Our target was a bacterial rhodanese domain-containing protein, and its partner was a helical minibinder of 66 residues. The site lay largely on the target's loops, with help from helix and strand, and combined a patch of aromatic side chains with polar and charged neighbors.

The target sequence was: MKSFIDLLDEANAEIKTITVKELELIINQPGVTIIDVQSKDVISKSGMIPNAIHANRGFLEFYADQRENNPFRIKEIDSSKKIIIYCGAGGQGALATKTLQDMGFSDVSNLQGGSEAWIKAGNKLV

The binder began as: RTVEERQRENFLELLYRIKDYLKKNEKGSKKYRKAYSIIEKAESNDDPDADELEDVIEEMIIILYF

Predicted starting complex, target first:
Amino acid sequence: MKSFIDLLDEANAEIKTITVKELELIINQPGVTIIDVQSKDVISKSGMIPNAIHANRGFLEFYADQRENNPFRIKEIDSSKKIIIYCGAGGQGALATKTLQDMGFSDVSNLQGGSEAWIKAGNKLV
Amino acid sequence: RTVEERQRENFLELLYRIKDYLKKNEKGSKKYRKAYSIIEKAESNDDPDADELEDVIEEMIIILYF
């Protein structure tokens, strides 16, 4: 039986990770989608990274499925884009990144340290 | 546009696409009737926010796939 720690270790060994400094450089570039996978309750209190969209971790696969006839797809979640996923501290984000990678997204990365690291670097949530 | 306005627009677009999907693919089924009644309740809400729209959409996913 695997623990959630084992799953996080496996994800972090396989996924791409981006630092806050790297995100600062690309945040306004065209072709970048930033996804907050936290719950709406958390986001309503904290705000989000600028330009981010919300896709609840529990439903991410439905929102991200690229099939032409997927009625649930959020259009900004596009396999042709650079996708950055984050949560508060990085755990949910790592698992979500692994999930999109397994679905065939070739350019998906987890934000190291999540929105907490974004704030610690002197940035704001909006 | 604010984060709230963007999220509201995204979820509202999804709601309309799900409605069209139900009409084309599930018309006449028990799932369709249950899902459609929830959509009608949501549409009767004057100016729903992004959180309300998200709840409706995620309930639809549950009805259709769980």

Every structure and outcome here was computed, and none was tested by experiment.

In the starting model, the binder's first helix ran along the target's Pro71, Phe72 and Arg73. Its third helix lay against target Phe59, Phe62 and Phe72, and turned acidic side chains toward Lys40, His54, Asn56 and Tyr63. A script chose the substitutions, and each mutant was compared with the best design up to that point, which we'll call the reference.

## Mutant 1: V3G

The V3G substitution was predicted to be neutral for affinity. Binder Val3 had rested against target Met48 and Val126, while glycine only grazed Met48. That small hydrophobic contact apparently contributed little. The starting design remained the reference.

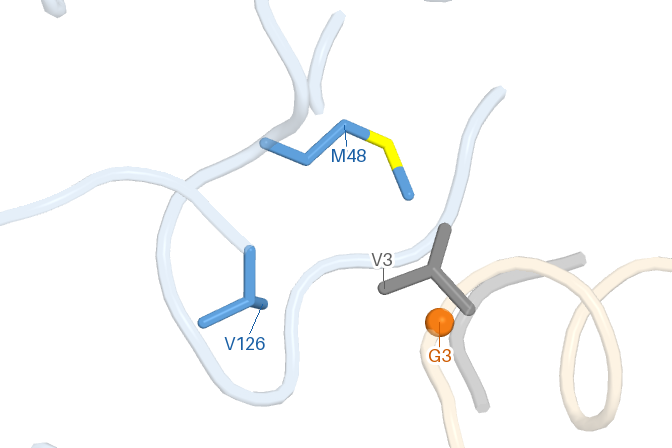
V3G is shown near target Met48 and Val126, with the old side chain gray, the new one orange and target residues blue, as in all the close-ups. Throughout, dashed lines are the polar contacts of just the one model drawn; a bond that most other predictions lack is treated as absent in the text.

## Mutant 2: V3Q+R17D+E58F

The model said V3Q+R17D+E58F greatly weakened the interface, and it could not place the binder reliably. Besides changing Val3, this mutant removed binder Arg17, which had hydrogen-bonded to the backbone of target Pro71 and Arg73, and binder Glu58, which had bonded to target Asn56 and Tyr63. Aspartate cannot donate to backbone carbonyls as arginine does, and phenylalanine has no polar tip, but we could not apportion the loss.

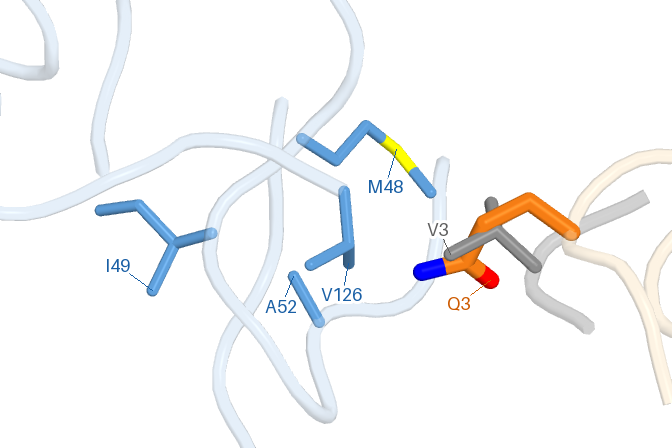
V3Q is shown with target Met48, Ile49, Ala52 and Val126.

## Mutant 3: I18P+E54A+L64A

With I18P+E54A+L64A, the reference was predicted to remain by far the better binder. No dependable arrangement emerged. Binder Ile18 and Leu64 had both touched target Phe72, and binder Glu54 had hydrogen-bonded to target His54. The alanines shortened two contacting side chains, and proline may have disrupted the first helix. Any of these could have mattered.

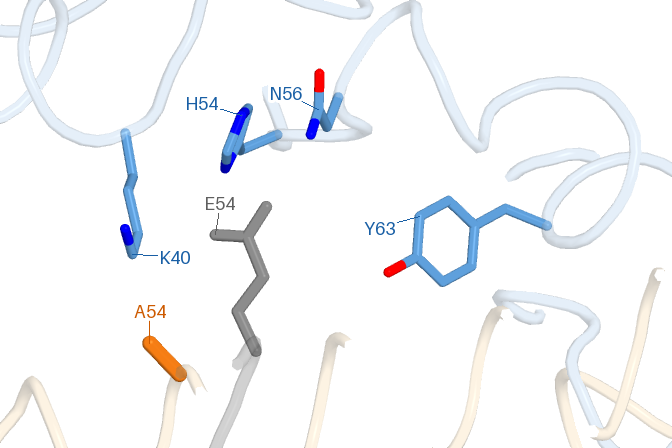
E54A is shown with target Lys40, His54, Asn56 and Tyr63, the mutant laid onto the earlier design's pose.

## Mutant 4: Q7E+E58R+I62S

In the Q7E+E58R+I62S mutant, predicted recognition of the target was far poorer, and the binder's position was uncertain. Binder Gln7 had leaned on target His54, while binder Glu58 and Ile62 had both met target Phe59. Reversing the charge at 58 and putting a small polar residue at 62 plausibly spoiled that region, though neither change was isolated.

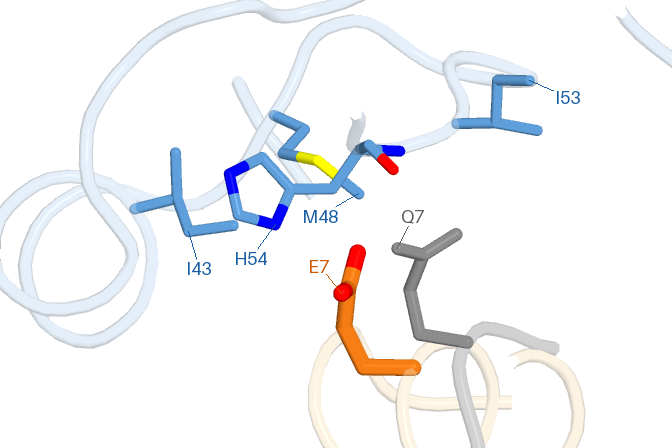
Q7E is shown with target Ile43, Met48, Ile53 and His54.

## Mutant 5: E54D

After E54D, the binder was expected to hold the target more loosely than the reference did. Binder Glu54 had lain against target Lys40 and bonded to His54; with aspartate, the model settled on no trustworthy complex. The charge was unchanged and the side chain just one methylene shorter, which suggested that reach mattered here.

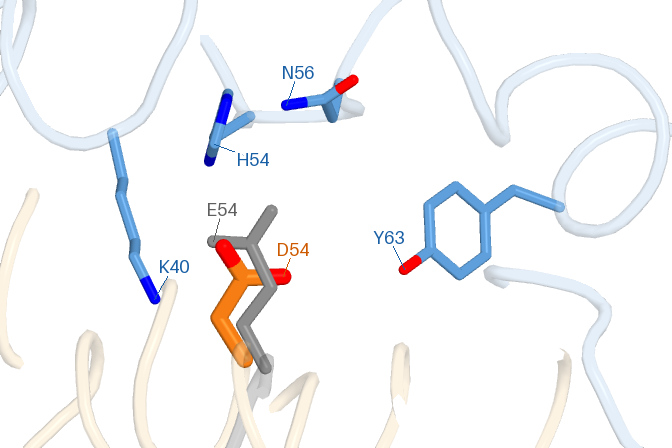
E54D is shown with target Lys40, His54, Asn56 and Tyr63.

## Mutant 6: E58G

There was reason to expect that E58G made binding weaker, and again the docking was unresolved. Binder Glu58 had done two jobs, lying against target Phe59 while its carboxylate bonded to Asn56 and Tyr63. Glycine could do neither, and it also tends to destabilize helices.

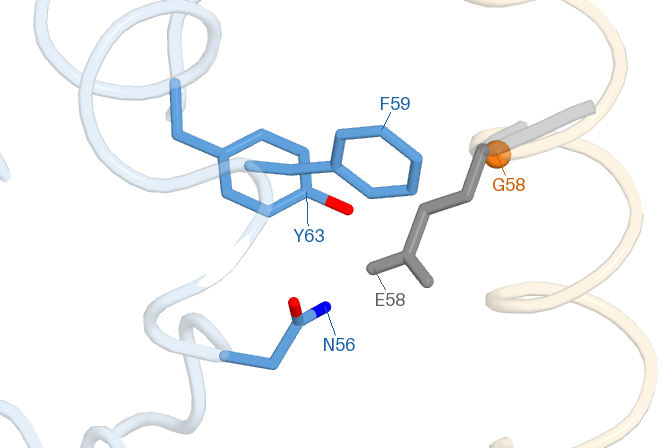
E58G is shown with target Asn56, Phe59 and Tyr63.

## Mutant 7: L14N

The L14N substitution left predicted affinity about the same. Binder Leu14 had nestled against target Tyr63 and Phe72, whereas asparagine hydrogen-bonded to the backbone of target Arg73. Binder Arg17 gained contact with target Pro71, and binder Glu58 lost its bond to target Asn56. The gains and losses seemed to cancel, and we kept leucine for the next mutant.

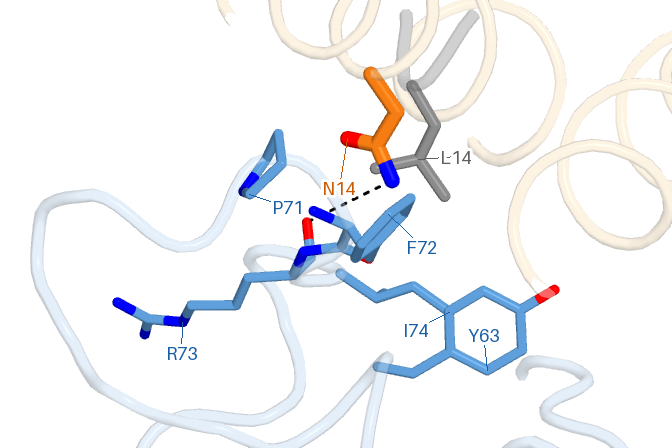
L14N is shown with target Tyr63, Pro71, Phe72, Arg73 and Ile74.

## Mutant 8: E58V

According to the model, E58V weakened the interface, leaving no reliable placement to inspect. Valine offered some hydrophobic surface, but no way to replace binder Glu58's bonds to target Asn56 and Tyr63. Together with the glycine result, this suggested that the position needed a long side chain with a polar end.

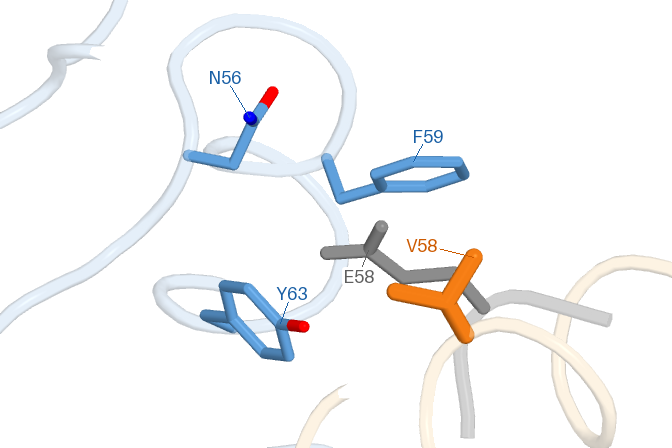
E58V is shown with target Asn56, Phe59 and Tyr63.

## Mutant 9: Y21W

With Y21W, the reference was outperformed as a predicted binder. At binder position 21, both tyrosine and tryptophan sat against target Pro71, so no new partner explained the gain. Aromatic rings stack well on proline, and the broader indole may have covered it better. This mutant became the reference.

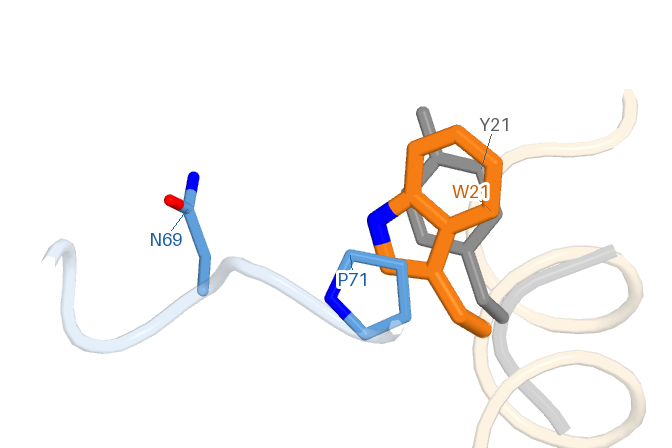
Y21W is shown with target Asn69 and Pro71.

## Mutant 10: E13D

In the E13D mutant, modelled recognition was intact. Binder Glu13 had formed a salt bridge with target Lys75, which the shorter aspartate scarcely reached. That bridge therefore looked dispensable, and the reference stood.

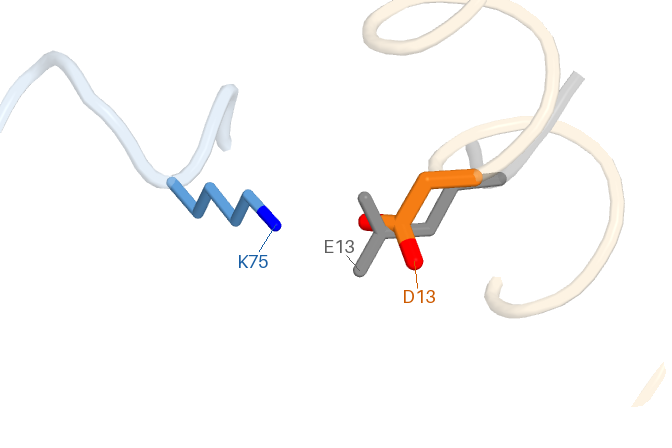
E13D is shown with target Lys75.

## Mutant 11: Q7K+L14R+E58V

After Q7K+L14R+E58V, the predicted hold on the target was looser than the reference's. Binder Gln7 had touched target Met48 and bonded to the backbone of His54, but lysine found no lasting partner. Binder Arg14 only brushed the aromatic patch where leucine had sat. Binder Val58 kept contact with target Phe59 but lost the bonds to Asn56 and Tyr63.

Nearby bonds shifted too, with binder Arg17 trading the backbone of target Pro71 and Arg73 for that of Asn70. Since E58V had hurt by itself, it was a likely contributor.

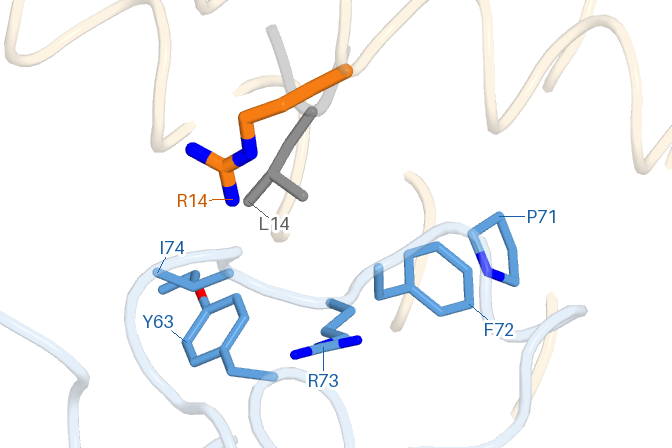
L14R is shown with target Tyr63, Pro71, Phe72, Arg73 and Ile74.

## Mutant 12: F11K+E58H+I62V

We had reason to expect weaker binding from F11K+E58H+I62V. Binder position 11 exchanged contact with target Tyr63 for a bond to the backbone of target His54. Binder His58 still met target Phe59 and bonded to Tyr63, but no longer to Asn56, and the shorter Val62 lost its steady hold on target Phe59. These losses may have outweighed the new contacts, though no single substitution could be blamed.

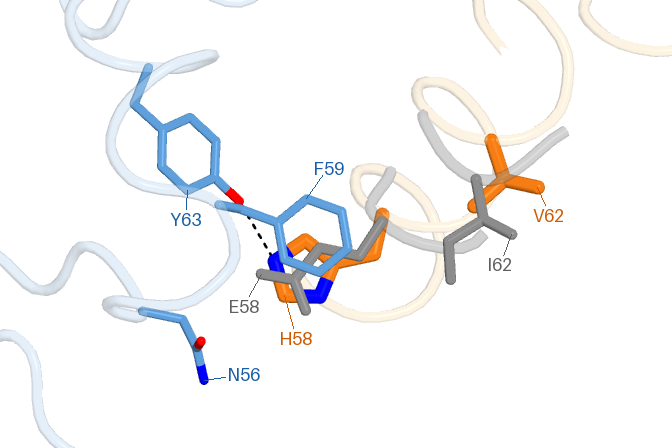
E58H and I62V are shown with target Asn56, Phe59 and Tyr63.

## Mutant 13: R17K

The R17K substitution was computed to be neutral for affinity. Like arginine, binder Lys17 lay against target Pro71 and bonded to the backbone of Arg73, although the backbone bond to Pro71 disappeared. Either long, positive hydrogen-bond donor seemed adequate, and the reference kept arginine.

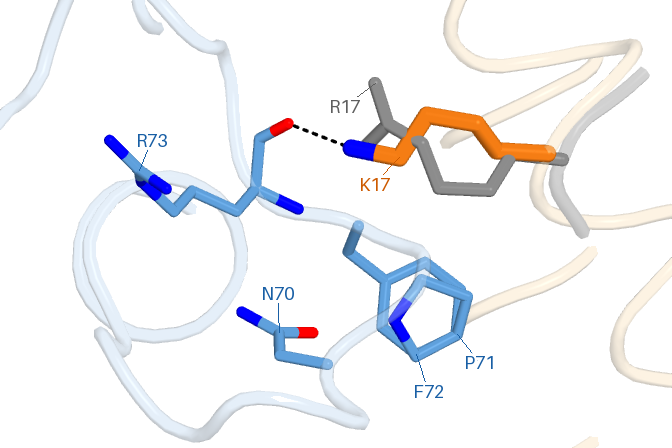
R17K is shown with target Asn70, Pro71, Phe72 and Arg73.

## Mutant 14: L14V

The model said L14V strengthened the interface. Binder Leu14 had contacted target Tyr63, Phe72 and Arg73; valine kept Phe72 and picked up Ile74. Further along the helix, binder Asn10 also met target Ile74, and binder Arg6 gained contact with target Ile53 and a salt bridge to Glu76. The bridge from binder Glu13 to target Lys75 was lost.

A compact hydrophobic side chain may have let the helix settle more favorably, which would fit asparagine being tolerated without a gain. We carried L14V forward alongside Y21W.

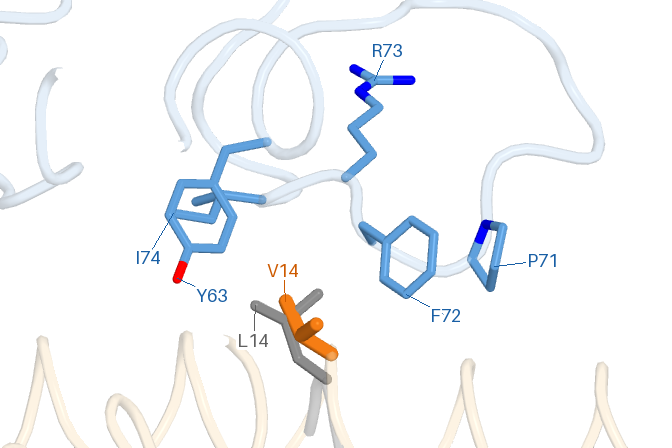
L14V is shown with target Tyr63, Pro71, Phe72, Arg73 and Ile74.

## Mutant 15: F11Y

With F11Y, the reference was about matched in predicted binding. Binder Phe11 had rested against target Tyr63, whereas tyrosine hydrogen-bonded to target His54. Target Lys40 gained a bond to the backbone of binder Asp51 and lost contact with binder Glu54. These looked like even trades, and phenylalanine stayed.

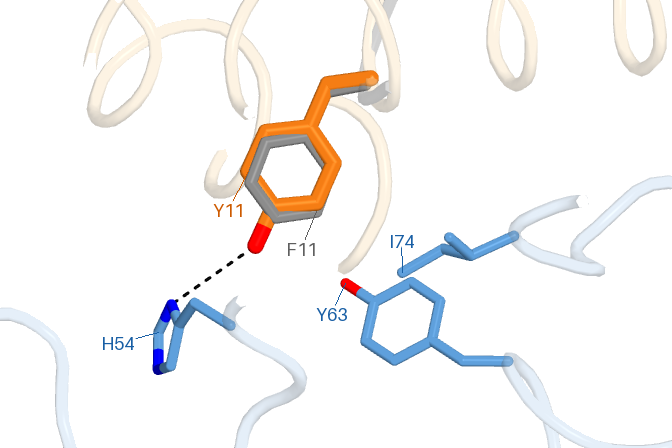
F11Y is shown with target His54, Tyr63 and Ile74.

## Mutant 16: Q7E+N10R+Y65M

In the Q7E+N10R+Y65M mutant, predicted recognition was better. Binder Glu7 preserved glutamine's bond to the backbone of target His54 and lay against Met48 and Ile53. Binder Arg10 turned asparagine's hydrogen bond with target Glu76 into a salt bridge, and stretched across both Ile53 and Ile74. Binder Met65 kept target Phe72 but gave up Phe62.

Meanwhile, binder Arg6 lost its contacts with target Asn51, Ile53 and Glu76, and binder Glu13 regained its bridge to target Lys75. Arginine at 10 suited a surface with an acid beside hydrophobic residues, but the credit belonged to the set. All three substitutions entered the reference.

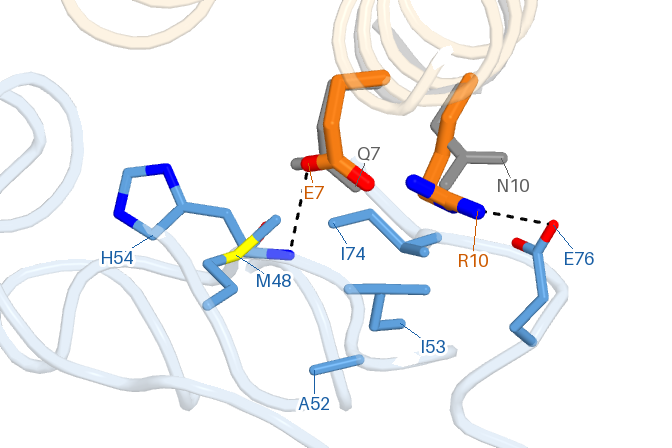
Q7E and N10R are shown with target Met48, Ala52, Ile53, His54, Ile74 and Glu76.

## Mutant 17: E54Y

After E54Y, the binder was predicted to grip less tightly than the reference. Binder Tyr54 lay against target His54 and Asn56 and bonded to the Asn56 backbone, but glutamate's bond to His54 was gone. Binder Glu58 also lost its bond and contact with target Tyr63. The bulky ring may have disturbed this polar network, so we retained glutamate.

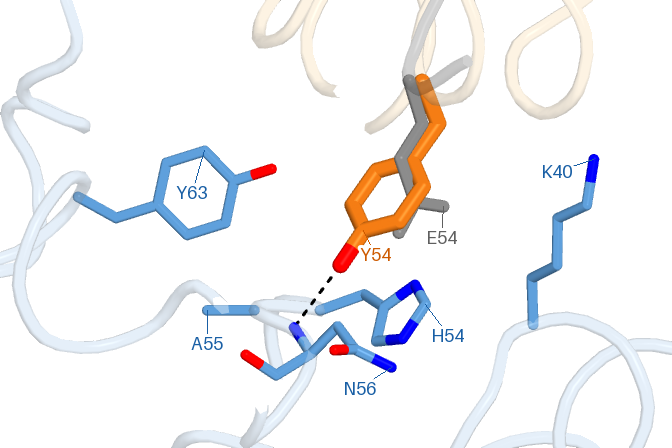
E54Y is shown with target Lys40, His54, Ala55, Asn56 and Tyr63.

## The overall best and its interface

The best design was mutant 16, carrying Q7E+N10R+L14V+Y21W+Y65M. It had a confidently modelled interface and was predicted to bind far better than the starting design.

Its sequence was: RTVEERERERFLEVLYRIKDWLKKNEKGSKKYRKAYSIIEKAESNDDPDADELEDVIEEMIIILMF

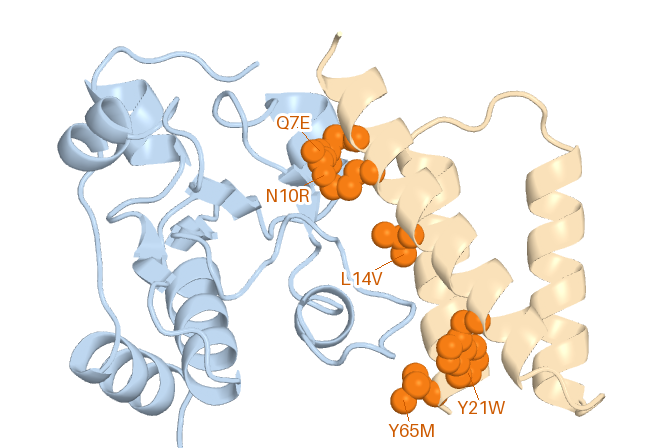
The final complex is shown with the target pale blue, the binder pale orange and the side chains that differ from the start as orange spheres.

So what did this target want? On the binder's third helix, the predictions favored glutamate at 54, reaching target His54, and at 58, bonding to target Asn56 and Tyr63. Every mutant that replaced either one fared worse. Beside them, binder Ile61, Ile62, Leu64, Met65 and Phe66 covered the target's Phe59, Phe62 and Phe72, and binder Asp55 paired with target Lys40, though none of these was tested alone.

On the first helix, the predictions favored a compact hydrophobic residue at 14 against target Phe72 and Ile74, a long positive donor at 17 for the Arg73 backbone, and a broad aromatic ring at 21 over Pro71. Arginine at 10, facing target Glu76, was favored as part of a combination. Binder positions 3, 11 and 13 tolerated the single changes tried.

Above all, the predictions argued against shortening the two glutamates at 54 and 58 or swapping them for hydrophobic or aromatic residues. More tentatively, since these changes came only in combinations, they discouraged proline within the first helix, an acid at 17, and smaller side chains over the target's phenylalanines.